# Designing a minibinder against a cupin domain

Our target was a cupin type-2 domain-containing protein from Alphaproteobacteria.

Target sequence: MIEAIRIDEQVAKLVPIKGRGPQTTETEVSKAFSELGVGDFLDCAVYLGSFDGEAGWERHMKGDELVQVLSGSTAFDIIEGEGLQTLELEPGMLVVVPRTCWHRFRSAGGVTLLTATPRNDEEHIHVDDPRELA

Starting binder: QSLSDLLKILKKAQKKVAKSGGNPKLERKAELLERLFEYIEQLNREIDALIRKMAKNGNATKEDIKLLERMVTAYEKAQKLFAEMAAKV

Computed backbone of the complex, before any changes:
């Protein structure tokens, strides 16, 4: 039996991160990004998440990620090969994050996201430029 | 690898940079290695704290188990990246 959820009710349960940075703990992230109980989409869990500040770099090695901005705004950085691209995302915009690509979100005023994120497939690093890891 | 082993590797990399006369490329890689170490150290503290919480309560919540799995995975991947970067210093 499938069930629908109300996104606004679920967003209200989040404990958003304020001033996200290298000091932000995974415990804090787990309170700011909540898995929805709507089941998986393929290999992805569906999350709602909310924060301001700067996330660290992430990449998924086996699956792509879908990210939609529900409210607020964020810069989105992605590295493909040697190139860095930055997009400014606002409500109604959506991106597909290709697997293997380092990416991050940076939000001065705060952002609330809906994502479909591959389970157990994330690498994280808190550095200025992950291309220097090569 | 233990945190003690990683710290020894980091210290060795920092000494190599010092002997290089301030090679900017090596200096930047050593800085990245230090940030990786700090992240691994933070994860280790969080994993220990969560395990103690779960043992104290006697009943691990579904949320605690998912967070632990996520943190252990992150810890393992960070150690792999540390080893890869250390080899390039």
């Amino acid at each position: 039996m499938i069930e629908a959820i109300r996104i606004d009710e679920q967003v209200a349960k989040l404990v958003p991160i304020k001033g996200r940075g290298p000091q932000t703990t995974e415990t804090e992230v787990s309170k700011a990004f909540s898995e929805l109980g709507v089941g998986d989409f393929l290999d992805c869990a569906v999350y709602l998440g909310s924060f301001d500040g700067e996330a660290g770099w992430e990449r998924h090695m086996k699956g792509d990620e879908l990210v939609q901005v529900l409210s607020g705004s964020t810069a989105f950085d992605i590295i493909e090969g040697e190139g860095l691209q930055t997009l400014e995302l606002e409500p109604g915009m959506l991106v597909v994050v290709p697997r293997t690509c380092w990416h991050r979100f940076r939000s001065a005023g705060g952002v609330t996201l809906l994502t479909a994120t591959p389970r157990n497939d994330e690498e994280h690093i808190h550095v200025d430029d992950p291309r220097e890891l090569a | 690898q233990s945190l003690s082993d990683l710290l020894k590797i980091l210290k060795k990399a920092q000494k190599k940079v010092a002997k290089s006369g301030g090679n900017p490329k090596l200096e930047r890689k050593a800085e990245l290695l230090e940030r990786l170490f700090e992240y691994i150290e933070q994860l280790n503290r969080e994993i220990d704290a969560l395990i103690r919480k779960m043992a104290k309560n006697g009943n691990a919540t579904k949320e605690d188990i998912k967070l632990l799995e996520r943190m252990v995975t992150a810890y393992e991947k960070a150690q792999k990246l540390f080893a890869e970067m250390a080899a390039k210093v």

Every structure here, and every verdict on whether a mutation helped, hurt or preserved binding, came from computation rather than measurement.

## Near the target's Glu26 and Leu133

Our first candidate, E46L, when placed in the starting design, shifted predicted binding sharply for the worse. Glu46, on the binder's helix 2, had rested against the target's Thr25 and Glu26 and hydrogen-bonded to the backbone of Glu26 and Thr27, as well as to the Thr27 side chain. With leucine, no reliable bound arrangement emerged. A carboxylate suits the exposed backbone NH groups at the start of a helix, and leucine presumably left them without a partner. We kept the starting design.

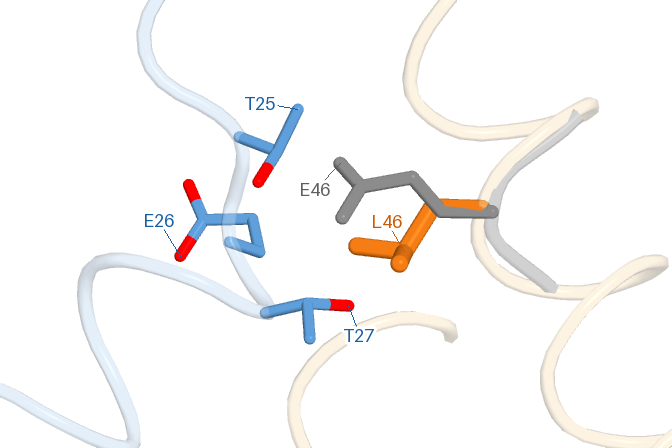
E46L is overlaid on the earlier design's pose beside the target's Thr25, Glu26 and Thr27, with the old side chain in gray, the new one in orange and target residues in blue. In every panel, a dashed line is a polar contact in that particular model; the description keeps to bonds found in a majority of the models.

The modelled interface after M85L was plausibly more stable. On the binder's helix 3, methionine and leucine both lay against the target's Leu133, so the contacts alone didn't explain the gain. Leucine has fewer rotatable bonds and may have given up less freedom on settling there. This candidate became the running best.

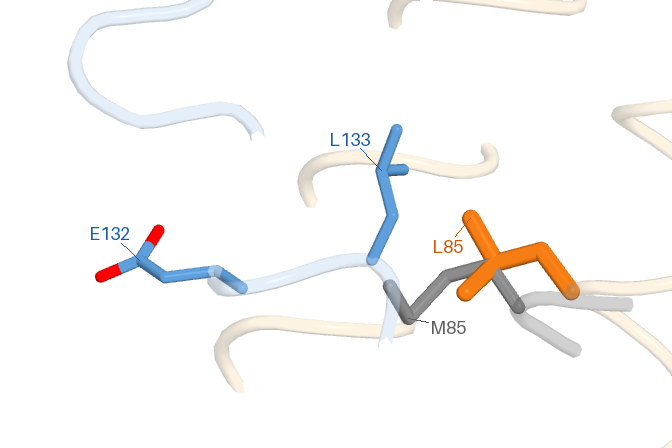
M85L is shown with the target's Glu132 and Leu133.

In our computational screen, L85Q was predicted to leave binding about unchanged. Glutamine still touched the target's Leu133 and added a hydrogen bond to its backbone, while elsewhere the binder's Arg28 lost its salt bridge to the target's Glu132. The new bond may simply have offset the cost of a more polar, flexible side chain. Leu85 stayed.

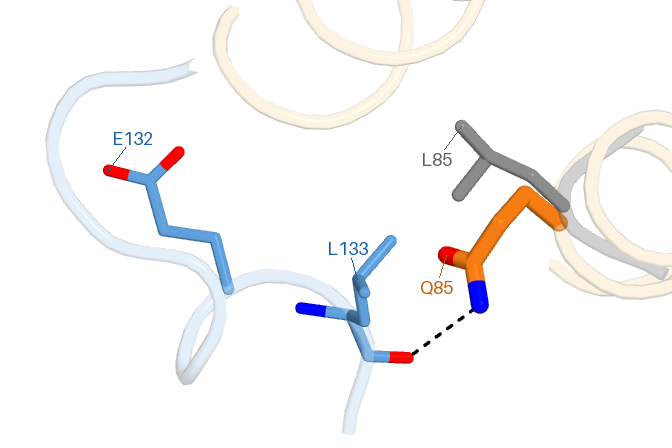
L85Q appears alongside the target's Glu132 and Leu133.

## Around the target's Ile125 and Thr24

After L36R+L81I, the binder was expected to bind much as before. On helix 2, Arg36 preserved leucine's contact with the target's Ile125 and added a hydrogen bond to the His124 backbone. On helix 3, Leu81 had leaned on the target's Leu133, whereas isoleucine only grazed Trp102, Glu123 and Ile125. A gain at one site could have masked a loss at the other, but we couldn't separate them. Neither mutation was retained.

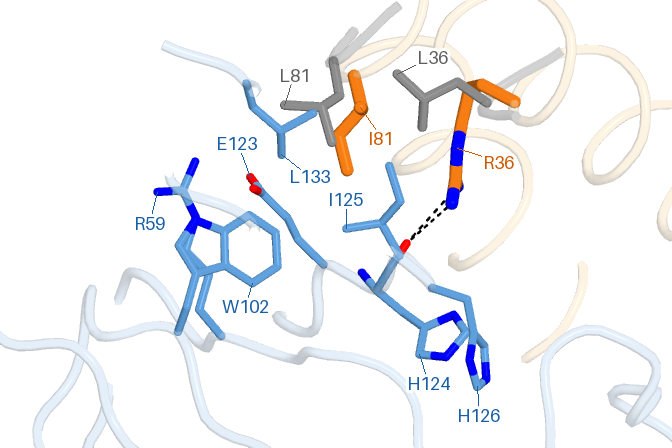
L36R+L81I is shown among the target's Arg59, Trp102, Glu123, His124, Ile125, His126 and Leu133.

Next came Q42Y on the binder: predicted binding was far down against the running best. Gln42, on helix 2, had hydrogen-bonded to the backbone of the target's Thr24. Tyrosine instead lay against Thr25 and bonded to the Glu26 backbone. Farther along the helix, the binder's Lys29 and Leu32 lost contacts with the target's Glu132, and Tyr39 came away from His124. Accommodating the bulky ring may have nudged the whole helix out of place. We kept glutamine.

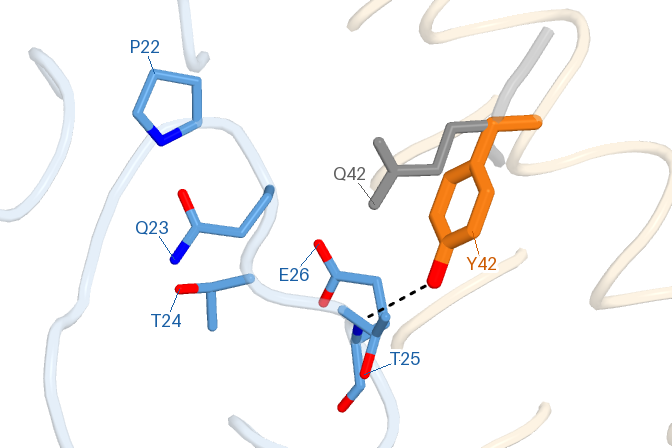
Q42Y is drawn beside the target's Pro22, Gln23, Thr24, Thr25 and Glu26.

Q42Y+K88F, introduced into the running best, moved predicted binding strongly in the unfavorable direction. Besides replacing Gln42, it removed Lys88 at the end of helix 3, which had bonded to the backbone of the target's Leu133 and touched Ala134. The complex could no longer be modelled with confidence. Since Q42Y alone had already done so much damage, we couldn't blame the phenylalanine. Both were dropped.

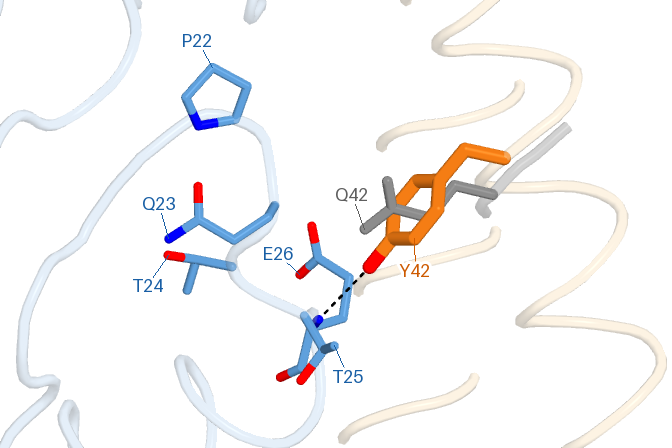
Q42Y, from Q42Y+K88F, is shown with the target's Pro22 through Glu26.

With M71S+L81Q, the computed interface was plausibly far less stable. Both positions lay on the binder's helix 3, where Met71 had rested on the target's Glu26 and Leu81 on Leu133. The candidate had no dependable docking arrangement. Replacing these hydrophobic side chains with polar ones may have stripped away packing against the target or within the binder itself, though we couldn't say which mutation mattered. The running best stood.

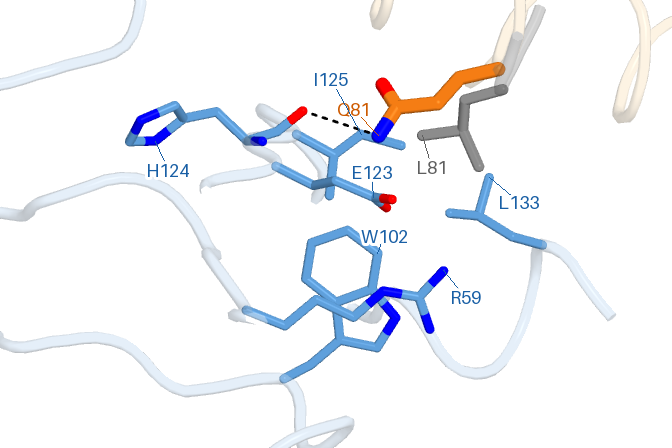
L81Q, from M71S+L81Q, appears with the target's Arg59, Trp102, Glu123, His124, Ile125 and Leu133.

## Facing the target's His124

Our screen predicted that A78N would strengthen binding. Ala78, on helix 3, had made no consistent contact, but asparagine reached the backbone of the target's His124 and hydrogen-bonded to it. The edge of a strand can offer unpaired backbone groups, and a short amide is well suited to meeting them. That probably helped outweigh the contacts that the binder's Thr73 and Lys77 lost with the target's Asn120 and Asp121. Asn78 joined the running best.

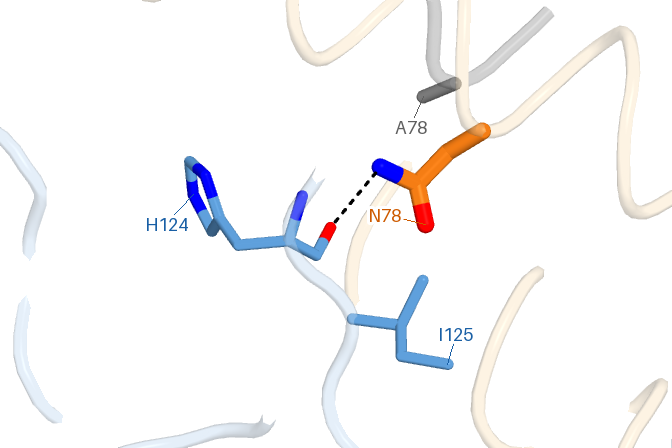
A78N is shown next to the target's His124 and Ile125.

After A74L, the model suggested that the binder likely bound tighter. One turn from Asn78, this alanine had also lacked a regular partner. Leucine nestled against the target's Glu26, Glu122 and His124, and the binder's Arg70 gained a salt bridge to Glu122. Why put a greasy residue among glutamates? Even charged side chains have nonpolar stems, and leucine seemed to fill the space between them. We carried it forward.

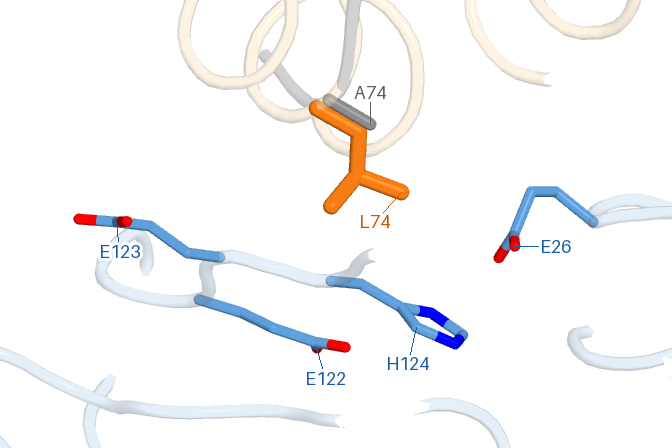
A74L is drawn among the target's Glu26, Glu122, Glu123 and His124.

Then we had Y39L on the binder: computed binding was down relative to the running best. Tyr39, on helix 2, had hydrogen-bonded to the target's Glu26 and lain against His126. Leucine traded both for contact with Ile125, and the binder's Gln42 also lost its bond to the target's Thr24. The position appeared to need a long side chain with a hydrogen-bond donor at its tip. Tyrosine remained.

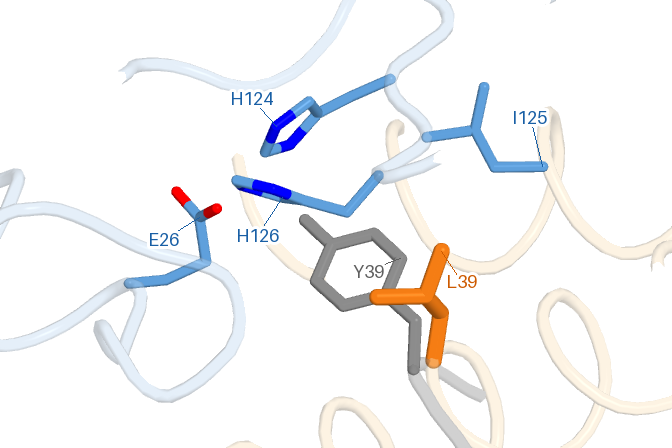
Y39L appears with the target's Glu26, His124, Ile125 and His126.

## The binder's helices 1 and 2

L3F, when placed in the running best, left predicted binding roughly where it was. Neither leucine nor phenylalanine at this helix 1 position engaged the target in any lasting way. The binder's Leu74 slipped off the target's His124, with no evident cost. We left Leu3 in place.

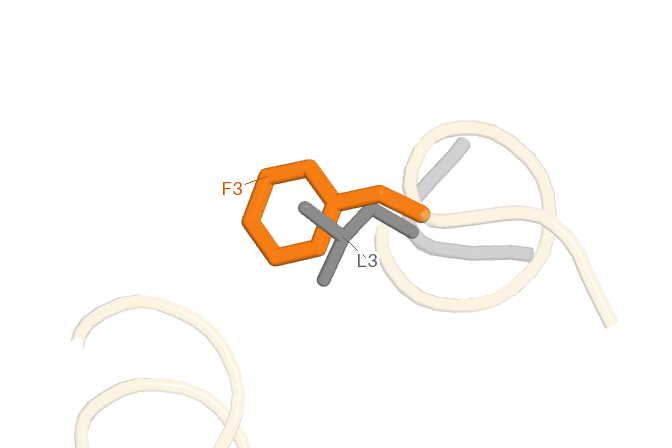
L3F is shown with no target residue near enough to be drawn.

The predicted interface after R28L was plausibly as stable as before. Arg28, on helix 2, had both lain against the target's Glu132 and formed a salt bridge with it. Leucine preserved only the packing, while the binder's Tyr39 picked up a hydrogen bond to the target's His124. The salt bridge may have been worth little, as is common when water competes for the charges. R28L was not adopted.

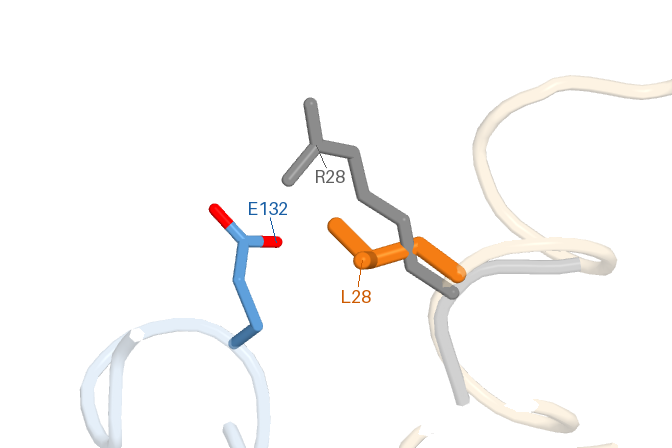
R28L is drawn beside the target's Glu132.

In the computational screen, L32V+Y39R was predicted to improve binding. On helix 2, the smaller Val32 still touched the target's Val127 and Glu132 but no longer reached Leu133. Arg39 turned tyrosine's hydrogen bond with the target's Glu26 into a salt bridge, stayed against His126, and bonded to both the backbone and side chain of His124. Nearby, the binder's Gln42 gained a bond to the target's Pro22 backbone, although Glu46 lost its bonds to the target's Thr27.

Arginine's reach and positive charge made chemical sense on this acidic surface, but neither mutation was tested alone, so the credit belonged to the pair. Both entered the running best.

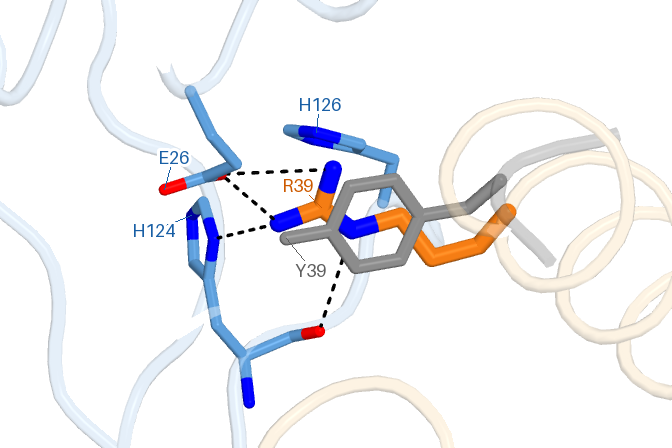
Y39R, from L32V+Y39R, is shown with the target's Glu26, His124 and His126.

## Helix 2 and the tip of helix 3

After E46R, the binder was expected to bind far more loosely. Glu46 had still been resting on the target's Thr25 and bonding to the Glu26 backbone, and with arginine no convincing complex was found. A positive charge might look attractive near a glutamate, but arginine cannot accept a hydrogen bond from a backbone NH. Leucine couldn't either, which suggested a common cause for both results. Glu46 stayed.

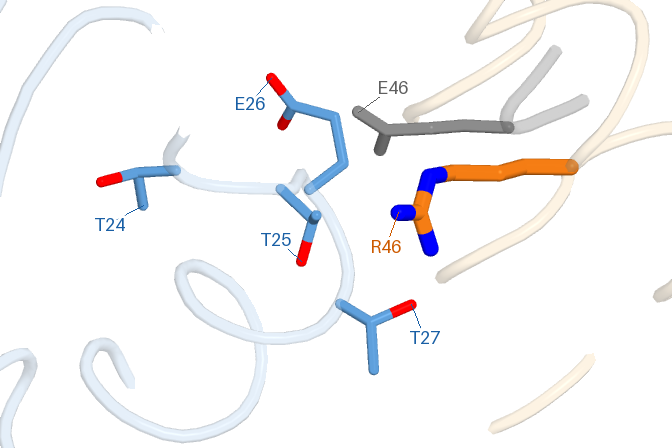
E46R appears beside the target's Thr24, Thr25, Glu26 and Thr27.

For L36I on the binder, modelled binding was essentially flat against the running best. Leucine had sat against the target's Ile125, while isoleucine, branching closer to the backbone, only brushed Ile125 and Leu133. A snug fit at this position didn't seem essential. We kept leucine.

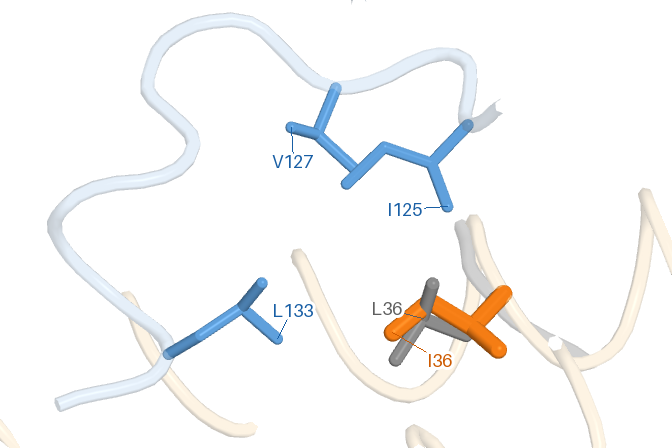
L36I is drawn with the target's Ile125, Val127 and Leu133.

Q42N+K88Y, added to the running best, left predicted binding about where it had been. The shorter Asn42 gave up glutamine's bonds to the backbone of the target's Pro22 and Thr24, and Tyr88 gave up lysine's hold on the target's Leu133 and Ala134. Neither found a stable partner. Those contacts therefore looked dispensable, supporting the idea that tyrosine's trouble at position 42 had been its bulk. Neither mutation was kept.

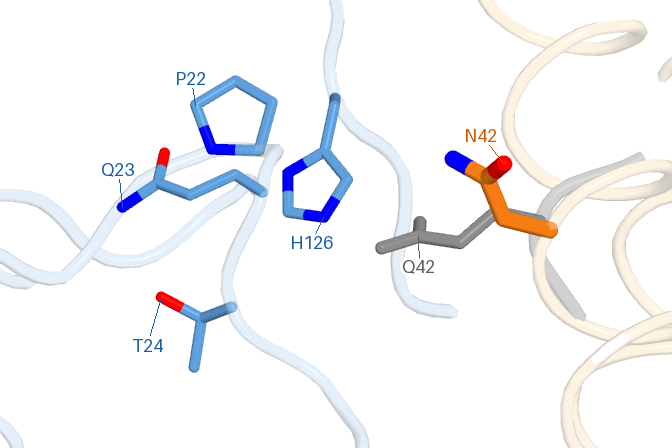
Q42N, from Q42N+K88Y, is shown with the target's Pro22, Gln23, Thr24 and His126.

## What this target wants from a binder

The best design overall carried L32V+Y39R+A74L+A78N+M85L. It was predicted to bind far better than the starting design, with a confidently modelled interface.

Final binder: QSLSDLLKILKKAQKKVAKSGGNPKLERKAEVLERLFERIEQLNREIDALIRKMAKNGNATKEDIKLLERMVTLYEKNQKLFAELAAKV

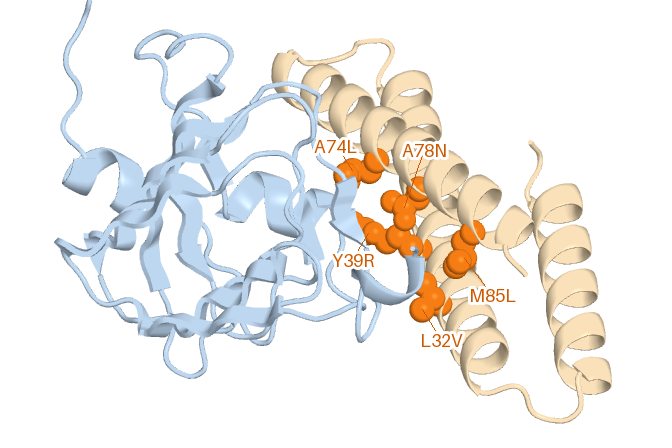
The whole final complex is shown with the target in pale blue, the binder in pale orange and the side chains that differ from the start as orange spheres.

The predictions favored a binder whose helices 2 and 3 converged on the target's Glu26 and its stretch from Glu122 to His126. They favored glutamate at binder position 46 to meet the Glu26 backbone, and a long hydrogen-bond donor at 39, with the best result coming from arginine paired with Val32. On helix 3, they favored leucine at 74 to fill space, asparagine at 78 to bond to the target's His124 backbone, and leucine at 85 against its Leu133, though glutamine did about as well there. The binder's Arg70 paired with the target's glutamates but was never varied.

Binder positions 3, 28, 36 and 88 appeared more forgiving. The predictions argued against leucine or arginine at 46, leucine at 39, a bulky ring at 42, and making Met71 and Leu81 polar together. Above all, they favored reaching into unused space while preserving the acidic side chain that met the target's backbone at Glu26.